Interviewer: A tryptophan in a loop near the target's C-terminus lies against both helices of a 90-residue minibinder. The target is the ribosomal protein S24/S35 mitochondrial conserved domain-containing protein from Allomyces macrogynus.

Its sequence is: MTRINVFRNLKSTLTVVTRSNSIRAKEMQTLPLNLRPPTFRPDHWTKVLSLTGFSTDEHADRALGKIKAYDLPIPRDHRAKGYDPVKGKILAVAKALDEVKARGARLPPLTAQWERLDLKDVVKDQQMLWPAEVTHQVIPTKTPSYVKRIDEAWGEKAMTPASQ

The binder starts as: MTAEELEREIAEYRRARREMVDLLFSLDDALDEGYRELMRRQAAGDDEGADELERELFRRQRAFEELNRTSRRFFERRAAELARERRALQ

The predicted pose of the binder on its target:
């Protein structure tokens, strides 16, 4: 299946855009050395956006290349005010799709699945609109977060009397 | 059921839950070590070994997540059953 995914780290501002359905350890090599997390776990990352419906792998690869070309430059200080790599990648996706339409090419019907639907409205800050070919929806299945993997209190509260 | 039988059942539930949680933490620690080894293989340029290990770790990660979810559901259901039995005894 042809797709492009944007992942965000649950503990930092790090983001990755990739063709992979799952976040891969090799994607850490695309981050500047000073920003790479000390460890990799796939459950420390979550999807912000999944874009599907590209007709071929070649089309998805070209779109990915344009998204990376429009992405924000990485600042020396990743904690700098105004550095929002999630917003930056969303805008880069929108710019990449706008370029296809500006060249007169036809966009196939695309589906954008979002972590939260309000994220699609980020483009309005730049007076942009998503192409009509894009259908927007919420990601239908959520993966449990890193902080909730093990829940030691499994039902104990229901059996514990209220304290005096 | 008697109040004594219920307390025994609650104690058994707590013991089994503690054992499962300990197992899940142990499996999570093993995953951490596996992913550290994966990063070492990538840094050493062992792309084939890294890809093979990553496929195995992804399989183990999904199995761990399934076990965690299934175990949580089981113990939550069991706790609800025991709470109903406690209410029935007044």
């Amino acid at each position: 299946m042809t797709r492009i995914n944007v992942f965000r780290n649950l503990k930092s501002t790090l983001t990755v855009v990739t063709r992979s359905n799952s976040i891969r350890a090799k994607e850490m090599q695309t981050l500047p050395l000073n920003l790479r997390p000390p460890t990799f776990r796939p459950d420390h990352w979550t999807k912000v956006l999944s874009l599907t419906g590209f007709s071929t792998d070649e089309h998805a690869d070209r779109a990915l290349g344009k998204i990376k070309a429009y992405d924000l430059p990485i600042p020396r200080d990743h904690r700098a005010k105004g550095y929002d790599p999630v917003k930056g990648k969303i805008l880069a996706v929108a710019k990449a799709l706008d370029e296809v339409k500006a060249r007169g090419a036809r966009l196939p019907p695309l589906t954008a699945q979002w972590e939260r639907l309000d994220l699609k409205d980020v483009v309005k800050d730049q007076q942009m609109l998503w192409p009509a070919e894009v259908t927007h929806q919420v990601i239908p299945t959520k993966t449990p977060s890193y902080v909730k993997r093990i829940d030691e209190a499994w039902g104990e509260k229901a059996m514990t009397p209220a304290s005096q | 059921m008697t109040a004594e039988e219920l307390e025994r059942e609650i104690a058994e539930y707590r013991r089994a839950r503690r054992e499962m949680v300990d197992l899940l933490f142990s499996l999570d620690d093993a995953l951490d070590e596996g992913y550290r080894e994966l990063m070492r293989r990538q840094a050493a340029g062992d792309d084939e070994g890294a890809d093979e290990l990553e496929r195995e770790l992804f399989r183990r990660q999904r199995a761990f997540e399934e076990l965690n979810r299934t175990s949580r559901r089981f113990f939550e259901r069991r706790a609800a059953e025991l709470a109903r039995e406690r209410r029935a005894l007044q």

How do they meet?

Designer: That tryptophan is target W154, with I150 and M159 on the same loop. Further along, the binder meets the target's loop from F40 to D43, then its R24 and A25. All structures and outcomes here are computed predictions, untested by experiment. Each candidate is made from the best design so far, the template, and compared with it.

Interviewer: Is the candidate with D28A, L31F, L38A and E76R worse at binding than the starting template?

Designer: Yes, it is predicted to be far worse. In helix 1, binder D28 forms salt bridges with target R41 and R149, L31 grazes target R41, and L38 rests on target A25. In helix 2, E76 lies against target W154. Losing the salt bridges may hurt, but the candidate has no reliable placement, and no single edit can be blamed.

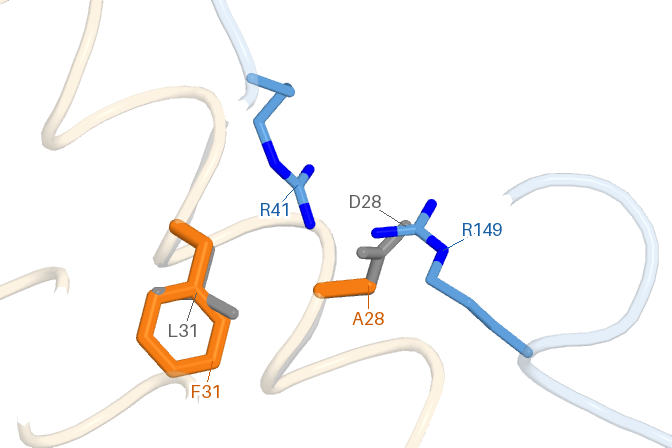
D28A and L31F overlaid on the template's pose near target R41 and R149, with old side chains gray, new ones orange and target residues blue. Dashes in these pictures mark polar contacts in a single prediction; a bond that most other predictions lack is treated as absent in the text.

Interviewer: If Y13W were the only difference from the template, would binding remain the same?

Designer: Yes, predicted binding stays about the same. The helix 1 tyrosine hydrogen-bonds to the backbone of target W154 and touches M159. Tryptophan lies against target G155 and M159, while binder R17 takes up a bond to the W154 backbone, which may compensate. The tyrosine stays.

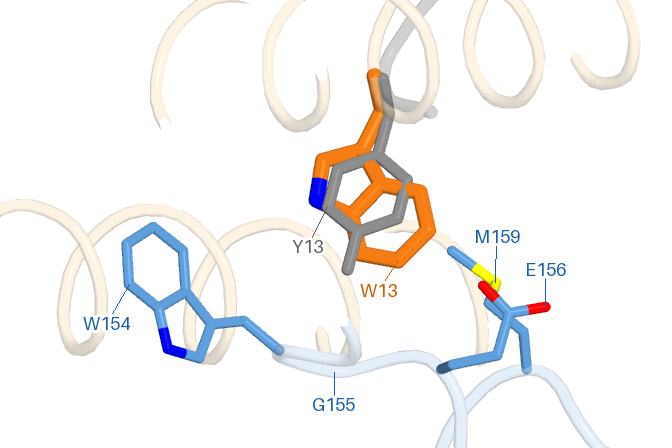
Y13W beside target W154, G155 and M159.

Interviewer: How do Y13F, Q42L, E54R and R86D together look for binding?

Designer: Poor; predicted binding deteriorates sharply, with no dependable pose. Y13F removes the hydroxyl available to the target's W154 backbone, R86D removes a donor to its M159 backbone, and Q42L alters a contact with its A25. E54R turns the salt-bridge partner of target R24 into a like charge. That repulsion is plausible, but its share is unknown.

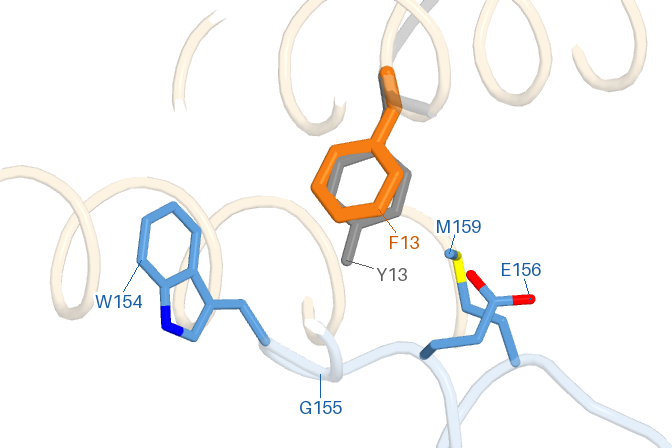
Y13F overlaid on the template's pose near target W154 and M159.

Interviewer: Is the candidate with Q42L alone worse than the template?

Designer: No, it is predicted to be better. Glutamine, late in helix 1, touches target A25. Leucine covers both A25 and K26 on that target helix, and its backbone hydrogen-bonds to target Q29. Broader nonpolar packing probably helps. Q42L joins the template.

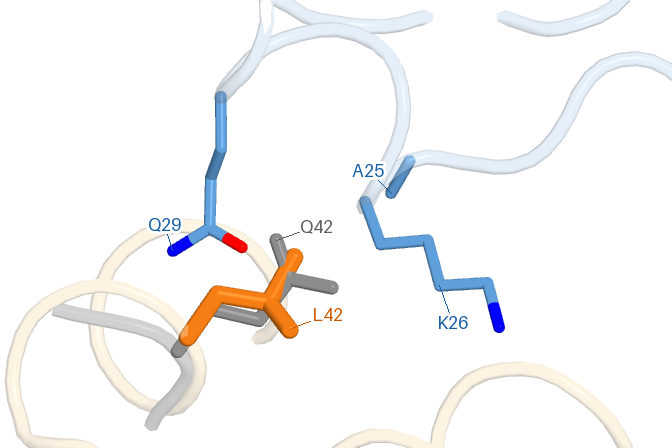
Q42L beside target A25, K26 and Q29.

Interviewer: With V21L as the only difference, would binding remain the same?

Designer: Yes, it is expected to stay about level. Valine, midway along helix 1, contacts target I150, E152 and W154. Leucine keeps E152 and W154 but loses I150, and binder L42 loses its bond to target Q29. The extra carbon seems to buy nothing, so valine stays.

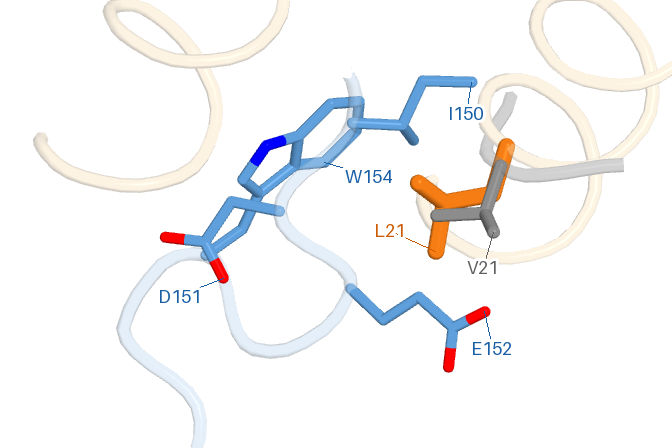
V21L beside target I150, E152 and W154.

Interviewer: How do F25L, Y35K, Q61I and A79K look?

Designer: Poor; modelled binding falls steeply. In the template, binder F25 covers target I150 and E152, Y35 lies across target F40, R41 and P42, Q61 bonds to target D43, and A79 touches target G155 and M159. Trading an aromatic ring for a positive charge beside R41 may be costly, but the edits come together and the new contacts are too uncertain to read.

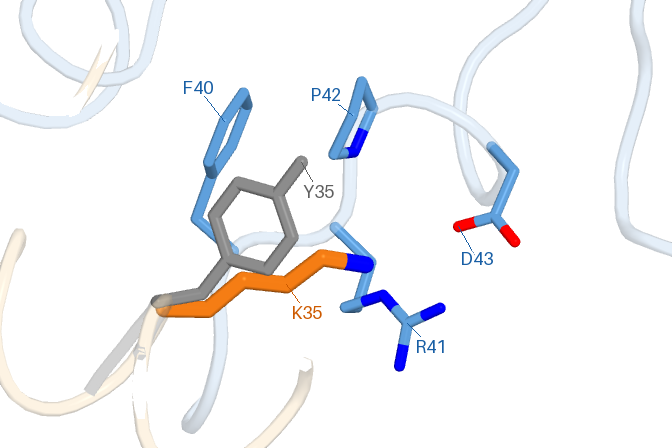
Y35K overlaid on the template's pose near target F40, R41 and P42.

Interviewer: Is the V21K candidate worse at binding than the template?

Designer: No, it is predicted to be roughly equivalent. Lysine keeps the contact with target W154 and swaps packing against I150 and E152 for a salt bridge to target D151. The pose shifts, and binder R14 loses its bridge to target E156. Gains and losses appear to cancel, and the template stands.

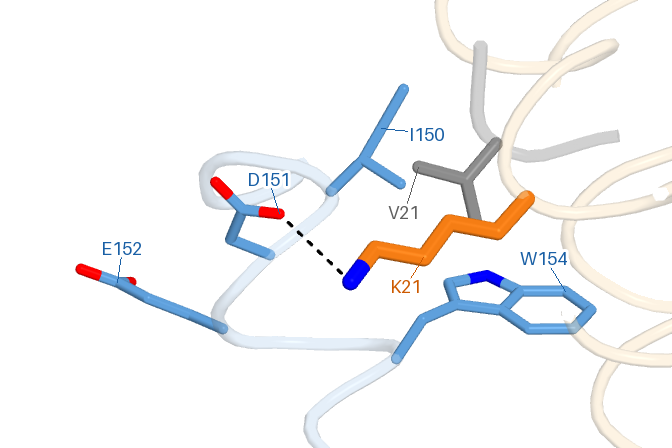
V21K beside target I150, D151 and W154.

Interviewer: If E65H were the only difference, would binding remain the same?

Designer: No, it is predicted to increase. The helix 2 glutamate puts a negative charge close to target D43. Histidine hydrogen-bonds to D43 and nestles against it and target P144 and V147. Replacing repulsion with a bond is the likely benefit, though the pose also shifts, rearranging contacts along the target's W154 loop. E65H is carried forward.

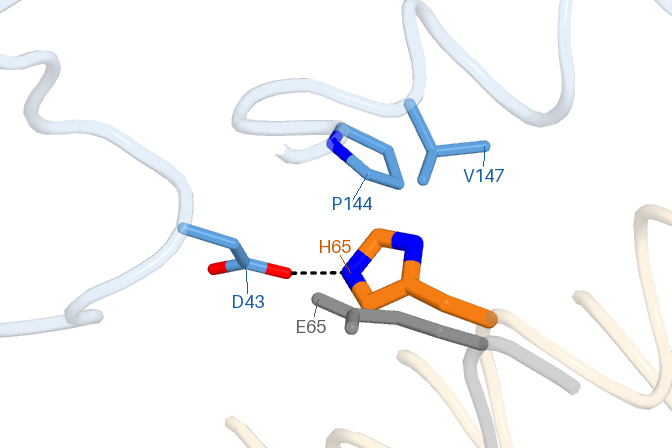
E65H beside target D43, P144 and V147.

Interviewer: How does L31Q look for binding?

Designer: Poor; predicted binding deteriorates. In this template the helix 1 leucine leans on target R41. Glutamine hardly reaches it, and binder Q61 loses its contact with target P42. Arginine has a hydrocarbon stem, which may explain why a nonpolar neighbour suits it.

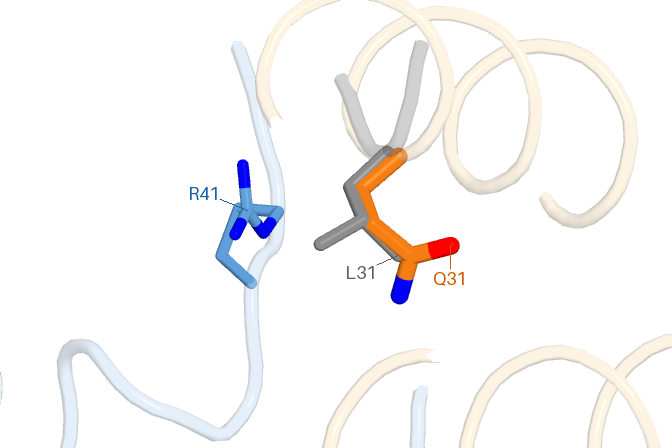
L31Q beside target R41.

Interviewer: Is the E85A candidate worse than the template?

Designer: No, it is computed to be about equivalent. Neither glutamate nor alanine, late in helix 2, makes lasting contact with the target, so there is presumably little to gain or lose. The edit is not kept.

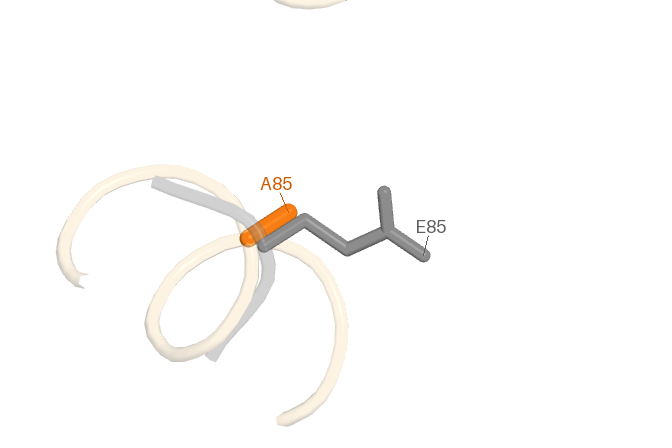
E85A, with no target residue near enough to draw.

Interviewer: With only A83E changed, would binding remain the same?

Designer: Yes, approximately, in the prediction. The helix 2 alanine just brushes target P161, and glutamate just brushes target M159. Elsewhere, binder I10 and R17 gain loop contacts while binder Y13 and L82 lose target P161. It looks like an even trade, and alanine stays.

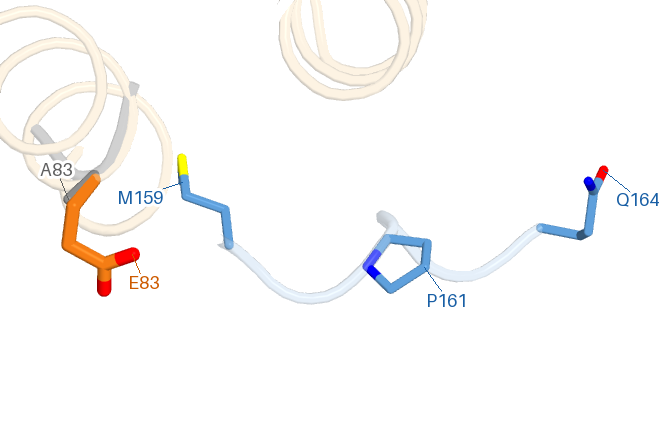
A83E near target M159, P161 and Q164.

Interviewer: How does V21L look now that the template carries H65?

Designer: Unremarkable, with predicted binding essentially unchanged. Valine now touches only target W154, while leucine also reaches target I150 and A153. The added contacts bring no clear benefit, and the template is unchanged.

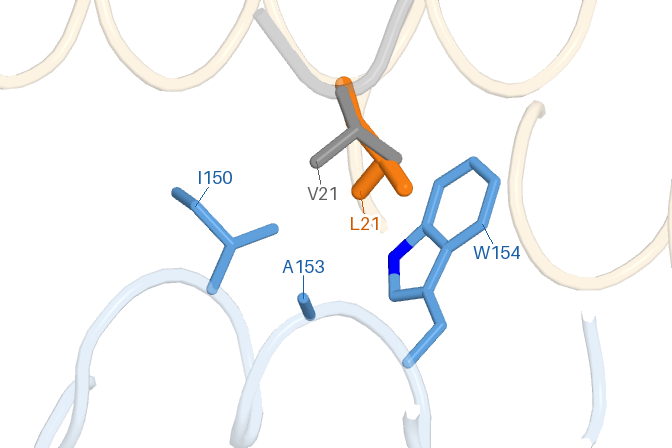
V21L beside target I150, A153 and W154.

Interviewer: Is the candidate with M39N, Q61N, H65E and N68E worse than the template?

Designer: Yes, it is predicted to be much worse. M39N gives up packing against target M28 and F40. Q61N trades contact with target P42 and D43 for a bond to R41, and N68E moves a hydrogen bond from target W154 to S145. H65E restores the like charge beside target D43, and the pose shifts. That repulsion and the lost methionine packing are plausible causes, though neither is isolated here.

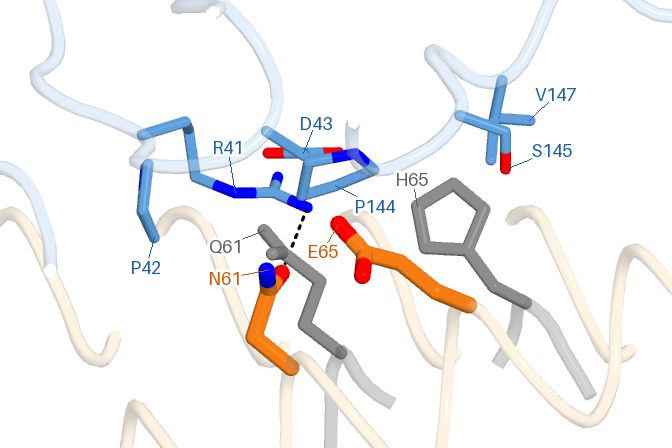
H65E and Q61N beside target R41, P42 and D43.

Interviewer: If V21L, D28N, Q61L and A79E were the only differences, would binding remain the same?

Designer: No, it is expected to increase. Binder L21 adds target A153 to its W154 contact. N28 replaces the salt bridge to target R41 with a hydrogen bond and keeps the backbone bond. L61 meets target P42 and D43 as glutamine does, but with a nonpolar surface that may suit proline. E79 rests on target M159, which alanine only skims. V21L alone is neutral, so the gain seems to need at least one of the others. All four enter the template.

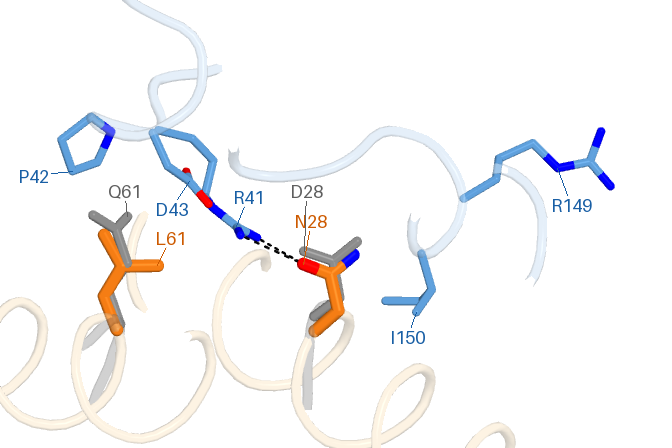
Q61L and D28N beside target R41, P42 and D43.

Interviewer: How does N28Q look for binding?

Designer: Poor; modelled binding weakens. Glutamine carries the same amide one carbon further out, yet loses the hydrogen bonds to target R41 and only grazes R41, V147 and I150. Reach appears to matter as well as chemistry, so asparagine stays.

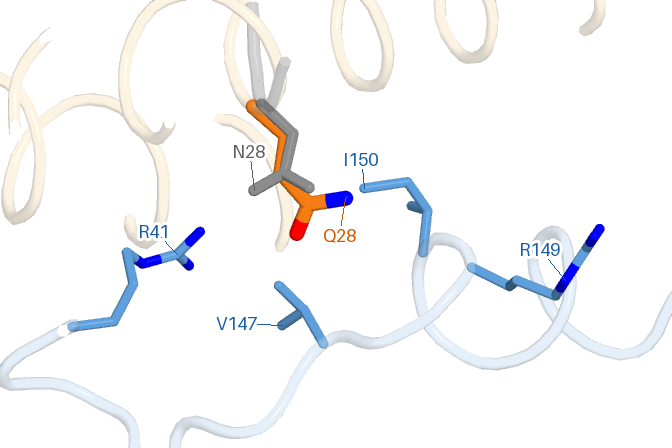
N28Q beside target R41, V147 and I150.

Interviewer: Is the N28F candidate worse at binding than the template?

Designer: Yes, it is predicted to be far worse. Phenylalanine lies against target R41 without asparagine's hydrogen bonds, and binder R17 loses its bond to the backbone of target E156. A bulky ring apparently cannot replace a short polar partner.

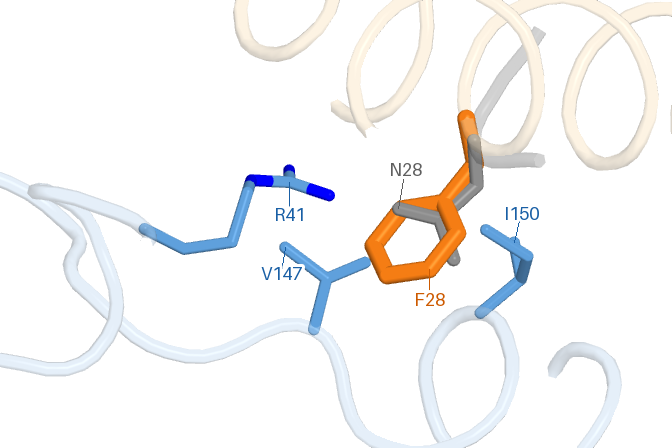
N28F beside target R41, V147 and I150.

Interviewer: Which design is best overall?

Designer: The template carrying V21L, D28N, Q42L, Q61L, E65H and A79E. It is predicted to bind far better than the start, and its interface is modelled with confidence.

Its sequence is: MTAEELEREIAEYRRARREMLDLLFSLNDALDEGYRELMRRLAAGDDEGADELERELFRRLRAFHELNRTSRRFFERREAELARERRALQ

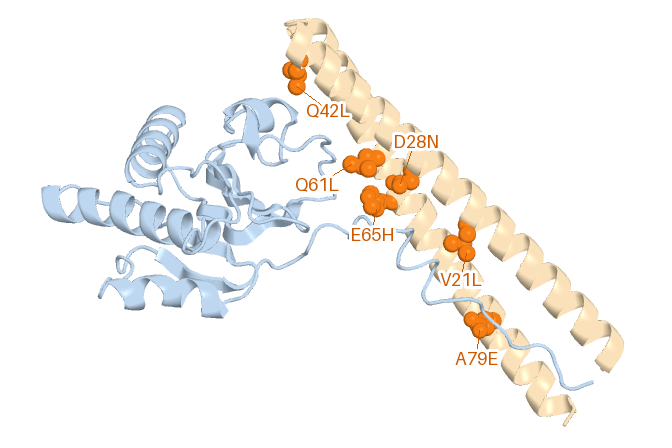
The whole final complex, with the target pale blue, the binder pale orange and side chains that differ from the start as orange spheres.

Interviewer: What does this target want from a binder?

Designer: The predictions favor a largely nonpolar cradle for target W154, formed by binder M20, L21, L24 and F75, with hydrogen bonds from R17 and N68. Binder F25 and F64 cover target I150, and R72 pairs with target D151. Most of these roles rest on the modelled structure alone. Binder position 21 accepts valine, leucine or lysine, and single edits at 13, 83 and 85 change little.

Around target R41 and D43, the preferences are sharper. They favor a short hydrogen-bonding residue at binder position 28, asparagine or aspartate, leucine over glutamine at 31, and histidine over glutamate at 65. Beside target A25 and K26, they favor leucine at 42. The best design also has aromatic Y35, nonpolar M39 and L61, and acidic D32 and E54 facing target R41 and R24 respectively, though no candidate isolates these.

The predictions argue against an acid facing target D43, a longer or bulkier side chain at binder position 28, and giving up several established contacts at once.